Antibody recognition of a tryptophan-rich site on a fungal nitrilase

A tryptophan in a short helix marks this site on a nitrilase from the leotiomyceta group of fungi. Its broad indole ring has two more tryptophans, several leucines and a cysteine for company, with charged residues in the surrounding loops. The binder is an antibody Fv, numbered sequentially along each chain. All structures and outcomes described here are computed, and none has been measured.

Target sequence: MSSSSKVRVAVTQAEPVWLDLAGAVKKTCDLIQEAAQEGAQLIAFPECWIPGYPCWIWTRLVDFDLNVKYIKNSIKLNSPEMKTIQKCALENNITVSLGFSENDNDSIYIAQAMIGADGEIKTHRRR

Starting antibody: VH: QVQLVQSGAEVKKPGSSVKVSCKASGGTSSMYVISWVRQAPGQGLEWMGRILMLFEPLNYAQKFQGRVTITADKSTSTAYMELSSLRSEDTAVYYCARILLRPYHPYLYFEYWGQGTLVTVSS VL: DIQMTQSPSSVSASVGDRVTITCRASQGIDDKLAWYQQTPGKAPKLLIYAADSLYSGVPSRFSGSGSGTDFTLTISSLQPEDFATYYCQQDDGYSDTFGPGTKVDIK

That tryptophan is the target's Trp56. At the outset, heavy-chain Met31 lies against it and against the target's Trp18 and Cys55, while heavy-chain Ser30 hydrogen-bonds to the target's Glu15. The second heavy-chain loop, CDR-H2, covers the target's Leu61, Asp63 and Leu66, and CDR-H3 runs along the target's Tyr53 to Leu61. Each candidate is made from the parent, the best design so far, and compared with it.

The first candidate combines heavy-chain S30R, L52A and L108F, and is predicted to bind much worse. No reliable pose emerges, so only the old contacts can guide an explanation. Arginine replaces the small serine bonded to the target's Glu15, alanine shortens a leucine resting on the target's Leu66, and phenylalanine puts a rigid ring where a leucine meets the target's Thr59 and Leu61. Any of these could be responsible.

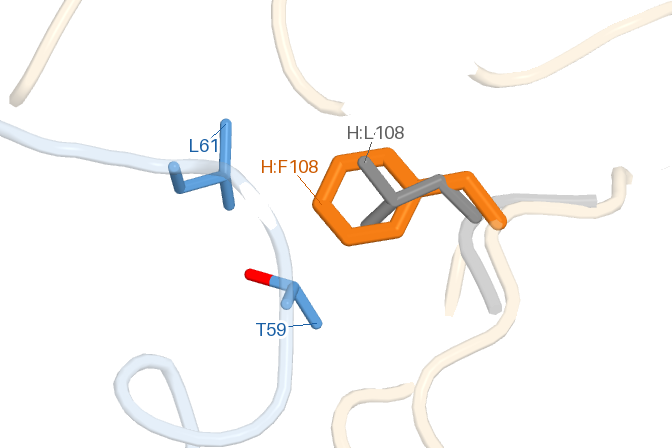
Heavy-chain L108F, laid onto the parent's pose near target Thr59 and Leu61, with the old side chain in gray, the new one in orange and the target's residues in blue. The close-ups each come from a single predicted structure, whose polar contacts are dashed; the text counts only contacts that most of the models share.

With heavy-chain T28S, Y104R and P106E, the modelled interaction gets weaker. Position 28 still only grazes the target's Glu15, arginine takes over the tyrosine's contact with the target's Trp58, and position 106 stays at the edge of the target's Trp58 and Thr59. Heavy-chain Phe55 loses touch with the target's Asp65. These small differences explain little, though placing charged groups beside an indole ring without forming salt bridges may be costly.

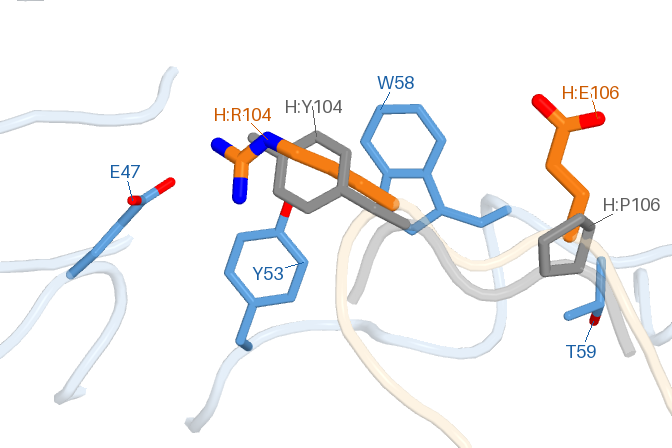
Heavy-chain Y104R and P106E with target Glu47, Tyr53, Trp58 and Thr59.

Pairing heavy-chain S30P with light-chain Y94K reduces predicted binding. Proline sits against the target's Glu15 and Trp18, but it has neither a hydroxyl nor a backbone NH, and the serine's hydrogen bonds to Glu15 disappear. The lysine makes no lasting contact, where tyrosine brushed the target's Arg60. Light-chain Asp30 gains a salt bridge to that arginine, and heavy-chain Leu101 reaches the target's Cys55, while heavy-chain Arg50 leaves the target's Leu61. The lost hydrogen bonds are the likeliest cost, although the pairing prevents a firm assignment.

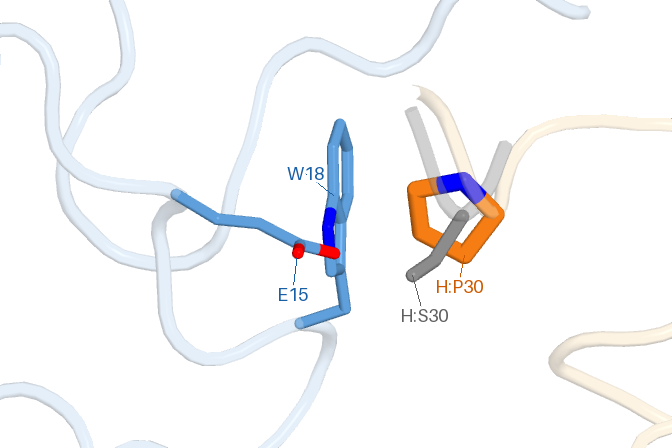
Heavy-chain S30P with target Glu15 and Trp18.

Heavy-chain Y104I leaves predicted binding essentially unchanged. The tyrosine lay on the target's Trp58, whereas isoleucine settles on the target's Tyr53. Elsewhere in the heavy chain, Ser30 gains a hydrogen bond to the target's Trp18, Arg50 trades contact with the target's Leu61 for a bond to the Thr59 backbone, and Leu52 moves from the target's Leu66 to Trp56. Gains and losses appear to balance, and the parent is retained.

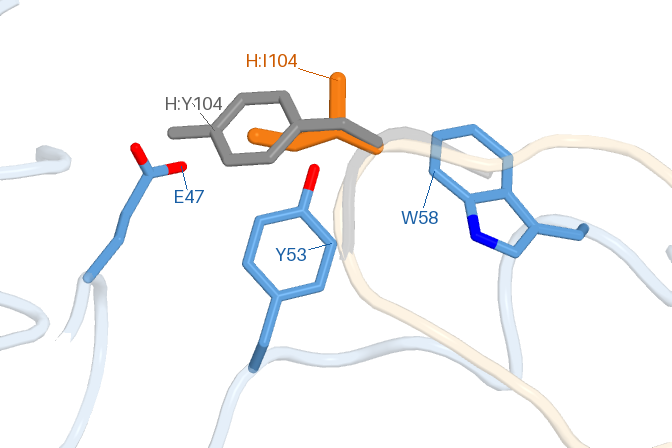
Heavy-chain Y104I, with the old binder laid onto the new pose, near target Glu47, Tyr53 and Trp58.

When heavy-chain V33Y and L108W are introduced together, the modelled interaction gets much weaker. The pose shifts. Tyrosine loses the valine's marginal contact with the target's Leu61, and the new tryptophan keeps the target's Thr59 but lets go of Leu61. Heavy-chain Met31 also comes away from the target's Cys55 and Trp56. The added bulk probably pushes the antibody off the helix, though either ring could be the cause.

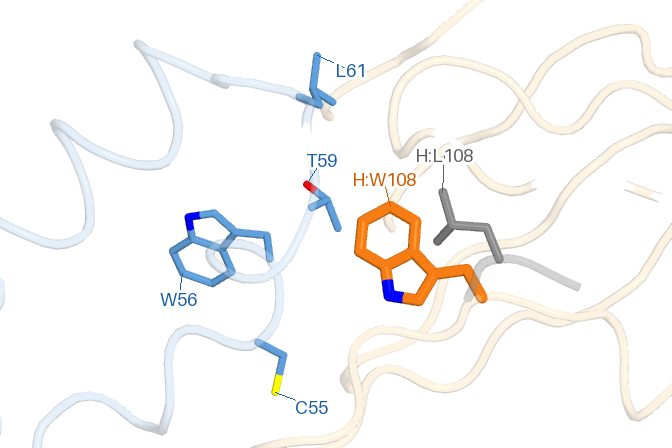
Heavy-chain L108W with target Cys55, Trp56, Thr59 and Leu61.

The candidate carrying heavy-chain S29H is predicted to bind worse. Serine and histidine alike only skim the target's Glu15, so the imidazole adds no useful contact. Meanwhile heavy-chain Met31 loses the target's Cys55, and heavy-chain Pro57 loses the target's Asp63. A larger residue here may disturb how the loops sit, even from the margin of the interface.

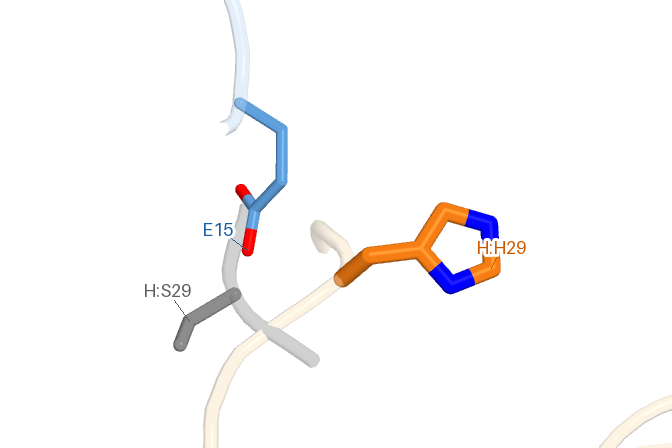
Heavy-chain S29H beside target Glu15.

For heavy-chain L101I with Y107E, predicted binding is greatly reduced. Leucine bridged the target's Trp56 and Leu61, while isoleucine meets Cys55 and Thr59 instead. The glutamate gives up the tyrosine's faint contact with the target's Thr59. CDR-H2 makes some new contacts, but heavy-chain Leu52 leaves the target's Leu66 and heavy-chain Phe55 leaves the target's Asp65 and Lys69. Isoleucine branches closer to the backbone than leucine and may fit differently despite its equal size, though the added charge could also contribute.

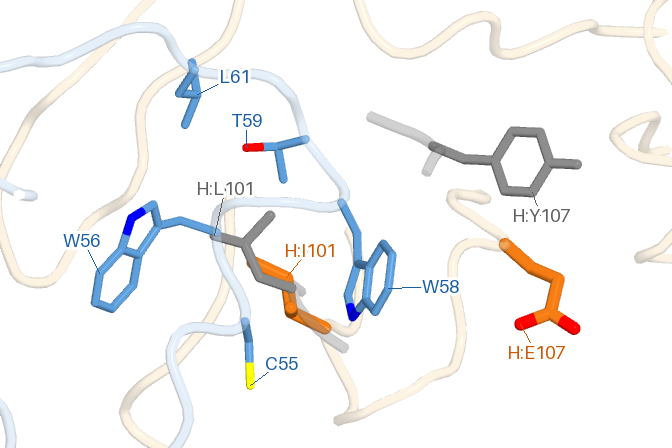
Heavy-chain L101I and Y107E with target Cys55, Trp56, Trp58, Thr59 and Leu61.

With heavy-chain P57M, the modelled interaction gets stronger. Proline rested against the target's charged Asp63, whereas the longer, flexible methionine reaches the target's Leu61 and Leu66, a better chemical match for a nonpolar side chain. Heavy-chain Arg50 and Leu52 give up their contacts with those leucines, heavy-chain Leu52 and Phe55 gain the target's Trp56, and heavy-chain Ser30 bonds to the target's Trp18. Several of these shifts also accompanied Y104I without benefit, which suggests that the methionine's own packing matters. This candidate becomes the parent.

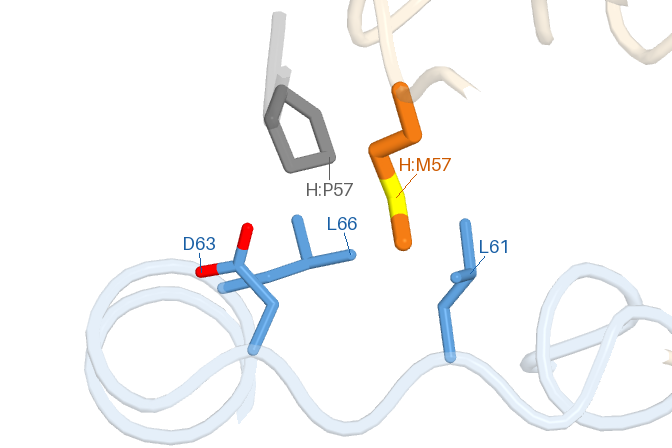
Heavy-chain P57M with target Leu61, Asp63 and Leu66.

Heavy-chain Y104H together with light-chain S95T improves predicted binding. In the current parent, the tyrosine hydrogen-bonds to the target's Glu47 and lies against Glu47 and Tyr53, and histidine does the same. Neither serine nor threonine at light-chain position 95 holds a contact with the target. The contacts therefore do not explain the gain, although a compact ring that can donate a hydrogen bond is a reasonable partner for a carboxylate. Both substitutions are carried forward.

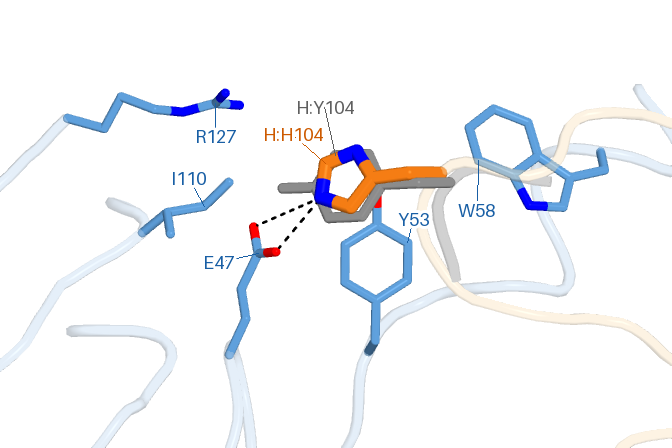
Heavy-chain Y104H with target Glu47, Tyr53, Trp58, Ile110 and Arg127.

The candidate with heavy-chain L101Q is predicted to bind much worse. Leucine in this parent rests on the target's Cys55, and glutamine keeps that contact while adding a hydrogen bond to the cysteine's backbone. An extra bond need not be a net gain. An amide must shed water to enter a largely nonpolar site, and the bond probably fails to repay that cost. Because this substitution stands alone, it shows the preference for leucine directly.

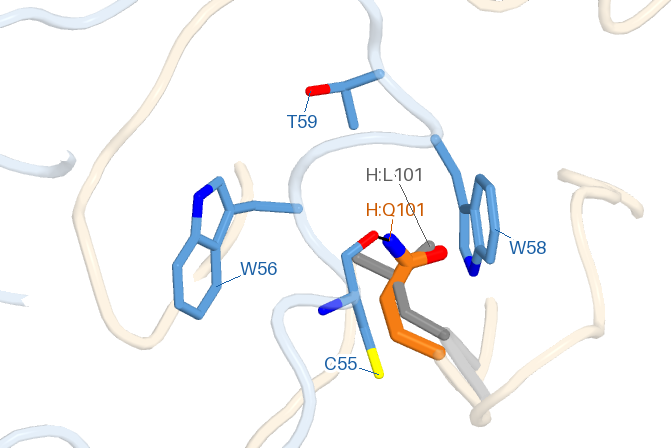
Heavy-chain L101Q with target Cys55, Trp56, Trp58 and Thr59.

Predicted binding is sharply reduced with heavy-chain S29Q and F55Q. The phenylalanine spanned the target's Leu19, Trp56 and Leu66, and its replacement retains only Leu66. Glutamine at position 29 presses on the target's Glu15, while neighbouring heavy-chain Ser30 loses its hydrogen bonds to the target's Glu15 and Trp18. New packing by heavy-chain Arg50, Met57 and Leu101 does not compensate. Both a hydrophobic anchor and a polar one are damaged, and their shares in the loss cannot be separated.

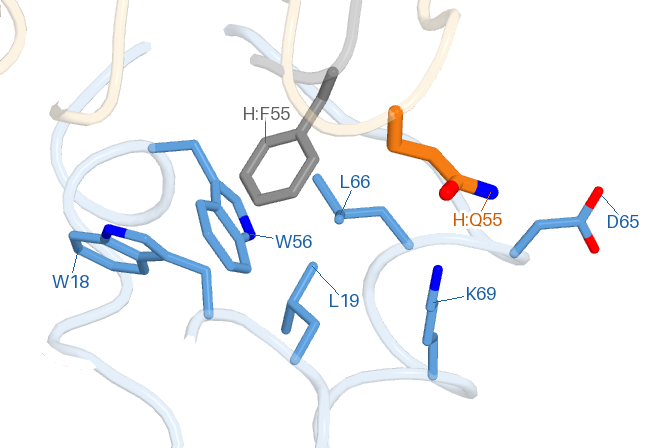
Heavy-chain F55Q with target Trp18, Leu19, Trp56, Asp65, Leu66 and Lys69.

Combining heavy-chain V33I and L58F leaves predicted binding about the same. Isoleucine, like valine, just reaches the target's Thr59, and phenylalanine drops the leucine's slight contact with the target's Leu61. Heavy-chain Met57 picks up the target's Asp63. Both substituted positions seem peripheral enough to accept these changes, and the parent stays.

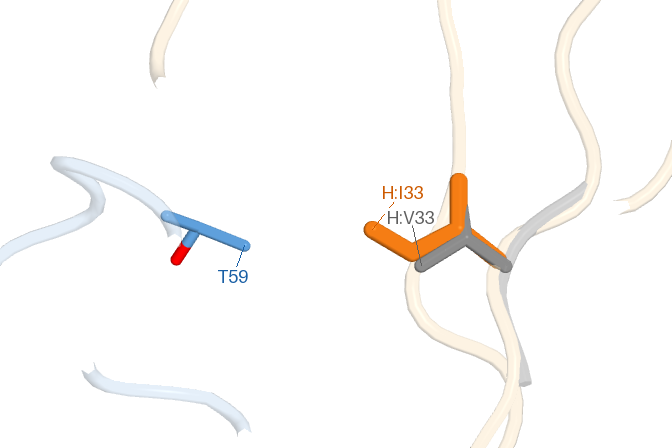
Heavy-chain V33I beside target Thr59.

With heavy-chain L101F and P106I, the modelled interaction gets far weaker. In the parent, the leucine touches the target's Cys55 and the proline lies on the target's Trp58, but the candidate cannot be placed with confidence. Phenylalanine may be too large for the leucine's place, and removing proline may loosen CDR-H3. Without a pose, both explanations remain conjecture.

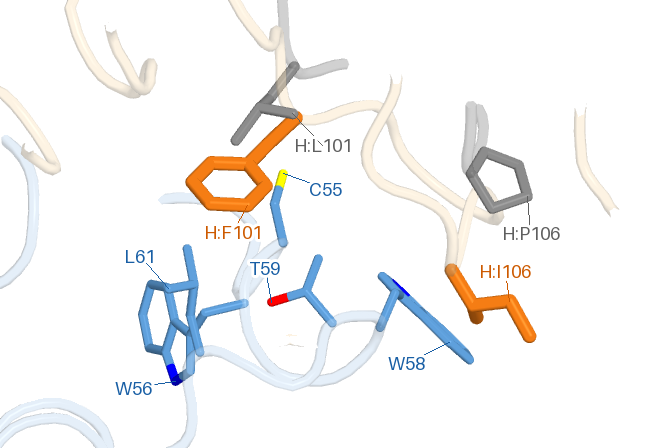
Heavy-chain L101F and P106I with target Cys55, Trp56, Trp58, Thr59 and Leu61.

A candidate bearing heavy-chain L54F and L58P and light-chain G93A is predicted to bind better. Phenylalanine keeps the leucine's contact with the target's Trp18 and offers a flat aromatic face to the indole. The proline makes no steady contact, where leucine grazed the target's Leu61, and alanine, like glycine, only approaches the target's Arg60. Both could act by restricting their loops. Heavy-chain Leu101 extends onto the target's Trp56 and Thr59, and heavy-chain His105 gains a backbone hydrogen bond to the target's Trp58, while heavy-chain Asn59 and Pro103 lose the target's Leu61 and Cys55, respectively. No single substitution can be credited, and all three enter the parent.

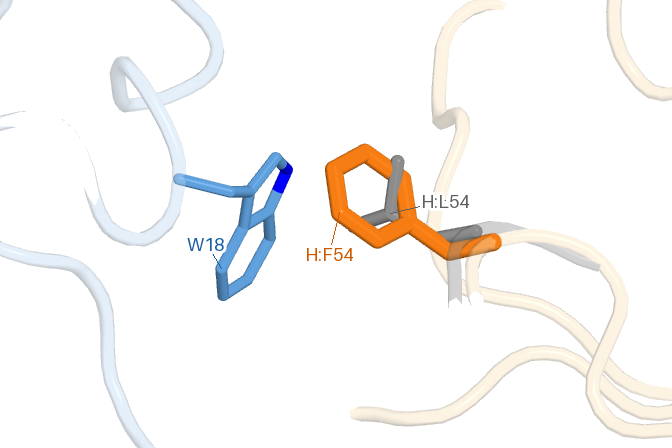
Heavy-chain L54F beside target Trp18.

Heavy-chain P106Y with light-chain A93D reduces predicted binding. Tyrosine lies on the target's Trp58 as proline did, and aspartate remains at the fringe of the target's Arg60 without forming a salt bridge. The contacts offer no clear cause, though the loss of proline's backbone constraint is again a possibility. The parent is kept.

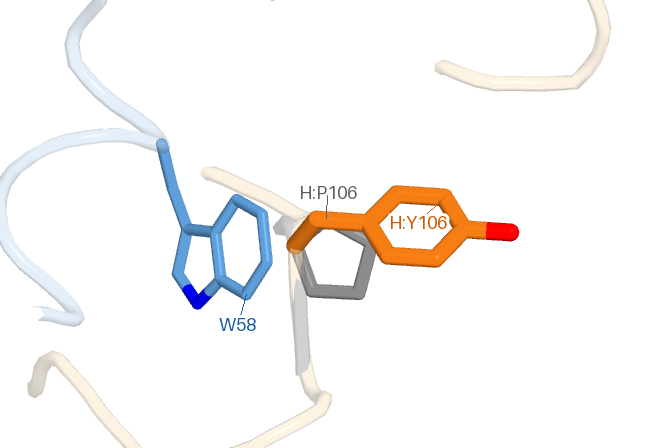
Heavy-chain P106Y beside target Trp58.

The best design overall carries heavy-chain L54F, P57M, L58P and Y104H with light-chain G93A and S95T. It is predicted to bind much better than the starting antibody, and its interface is modelled with confidence.

Final antibody: VH: QVQLVQSGAEVKKPGSSVKVSCKASGGTSSMYVISWVRQAPGQGLEWMGRILMFFEMPNYAQKFQGRVTITADKSTSTAYMELSSLRSEDTAVYYCARILLRPHHPYLYFEYWGQGTLVTVSS VL: DIQMTQSPSSVSASVGDRVTITCRASQGIDDKLAWYQQTPGKAPKLLIYAADSLYSGVPSRFSGSGSGTDFTLTISSLQPEDFATYYCQQDDAYTDTFGPGTKVDIK

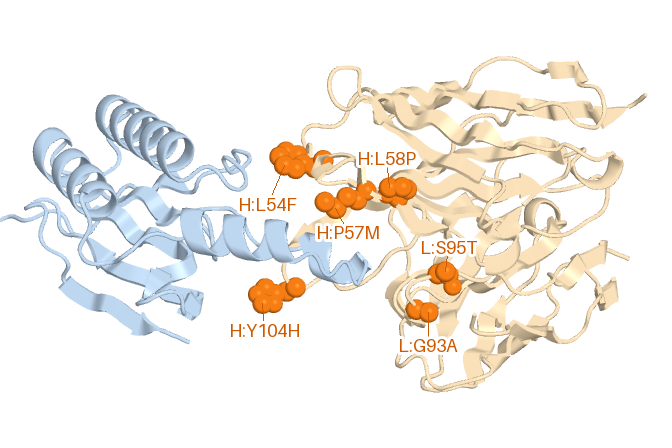
The whole final complex, with the target in pale blue, the antibody in pale orange and the side chains that differ from the start as orange spheres.

The predictions favor nonpolar cover for the target's Trp56 and its surroundings. Heavy-chain Met31, Leu52, Phe55 and Leu101 converge on that ring, and Phe55 also spans the target's Leu19 and Leu66. Heavy-chain position 57 benefits from a flexible hydrophobic side chain that reaches the target's Leu61, while an aromatic residue at heavy-chain position 54 suits the target's Trp18. Heavy-chain Pro106 and Leu108 cover the target's Trp58.

Polar groups are favored where they have defined partners: heavy-chain Ser30 with the target's Glu15 and Trp18, heavy-chain His104 with the target's Glu47, and light-chain Asp92 with the target's Arg60. Heavy-chain Arg50 bonds to the backbone of the target's Thr59, and the CDR-H3 backbone bonds to the target's Trp58.

The clearest things to avoid, both in the heavy chain, are a polar replacement for Leu101 and added bulk at position 29. The predictions also discourage reshaping heavy-chain Leu101, putting a ring at heavy-chain position 108, and replacing heavy-chain Ser30, Phe55 or Pro106, although that evidence comes from combined substitutions.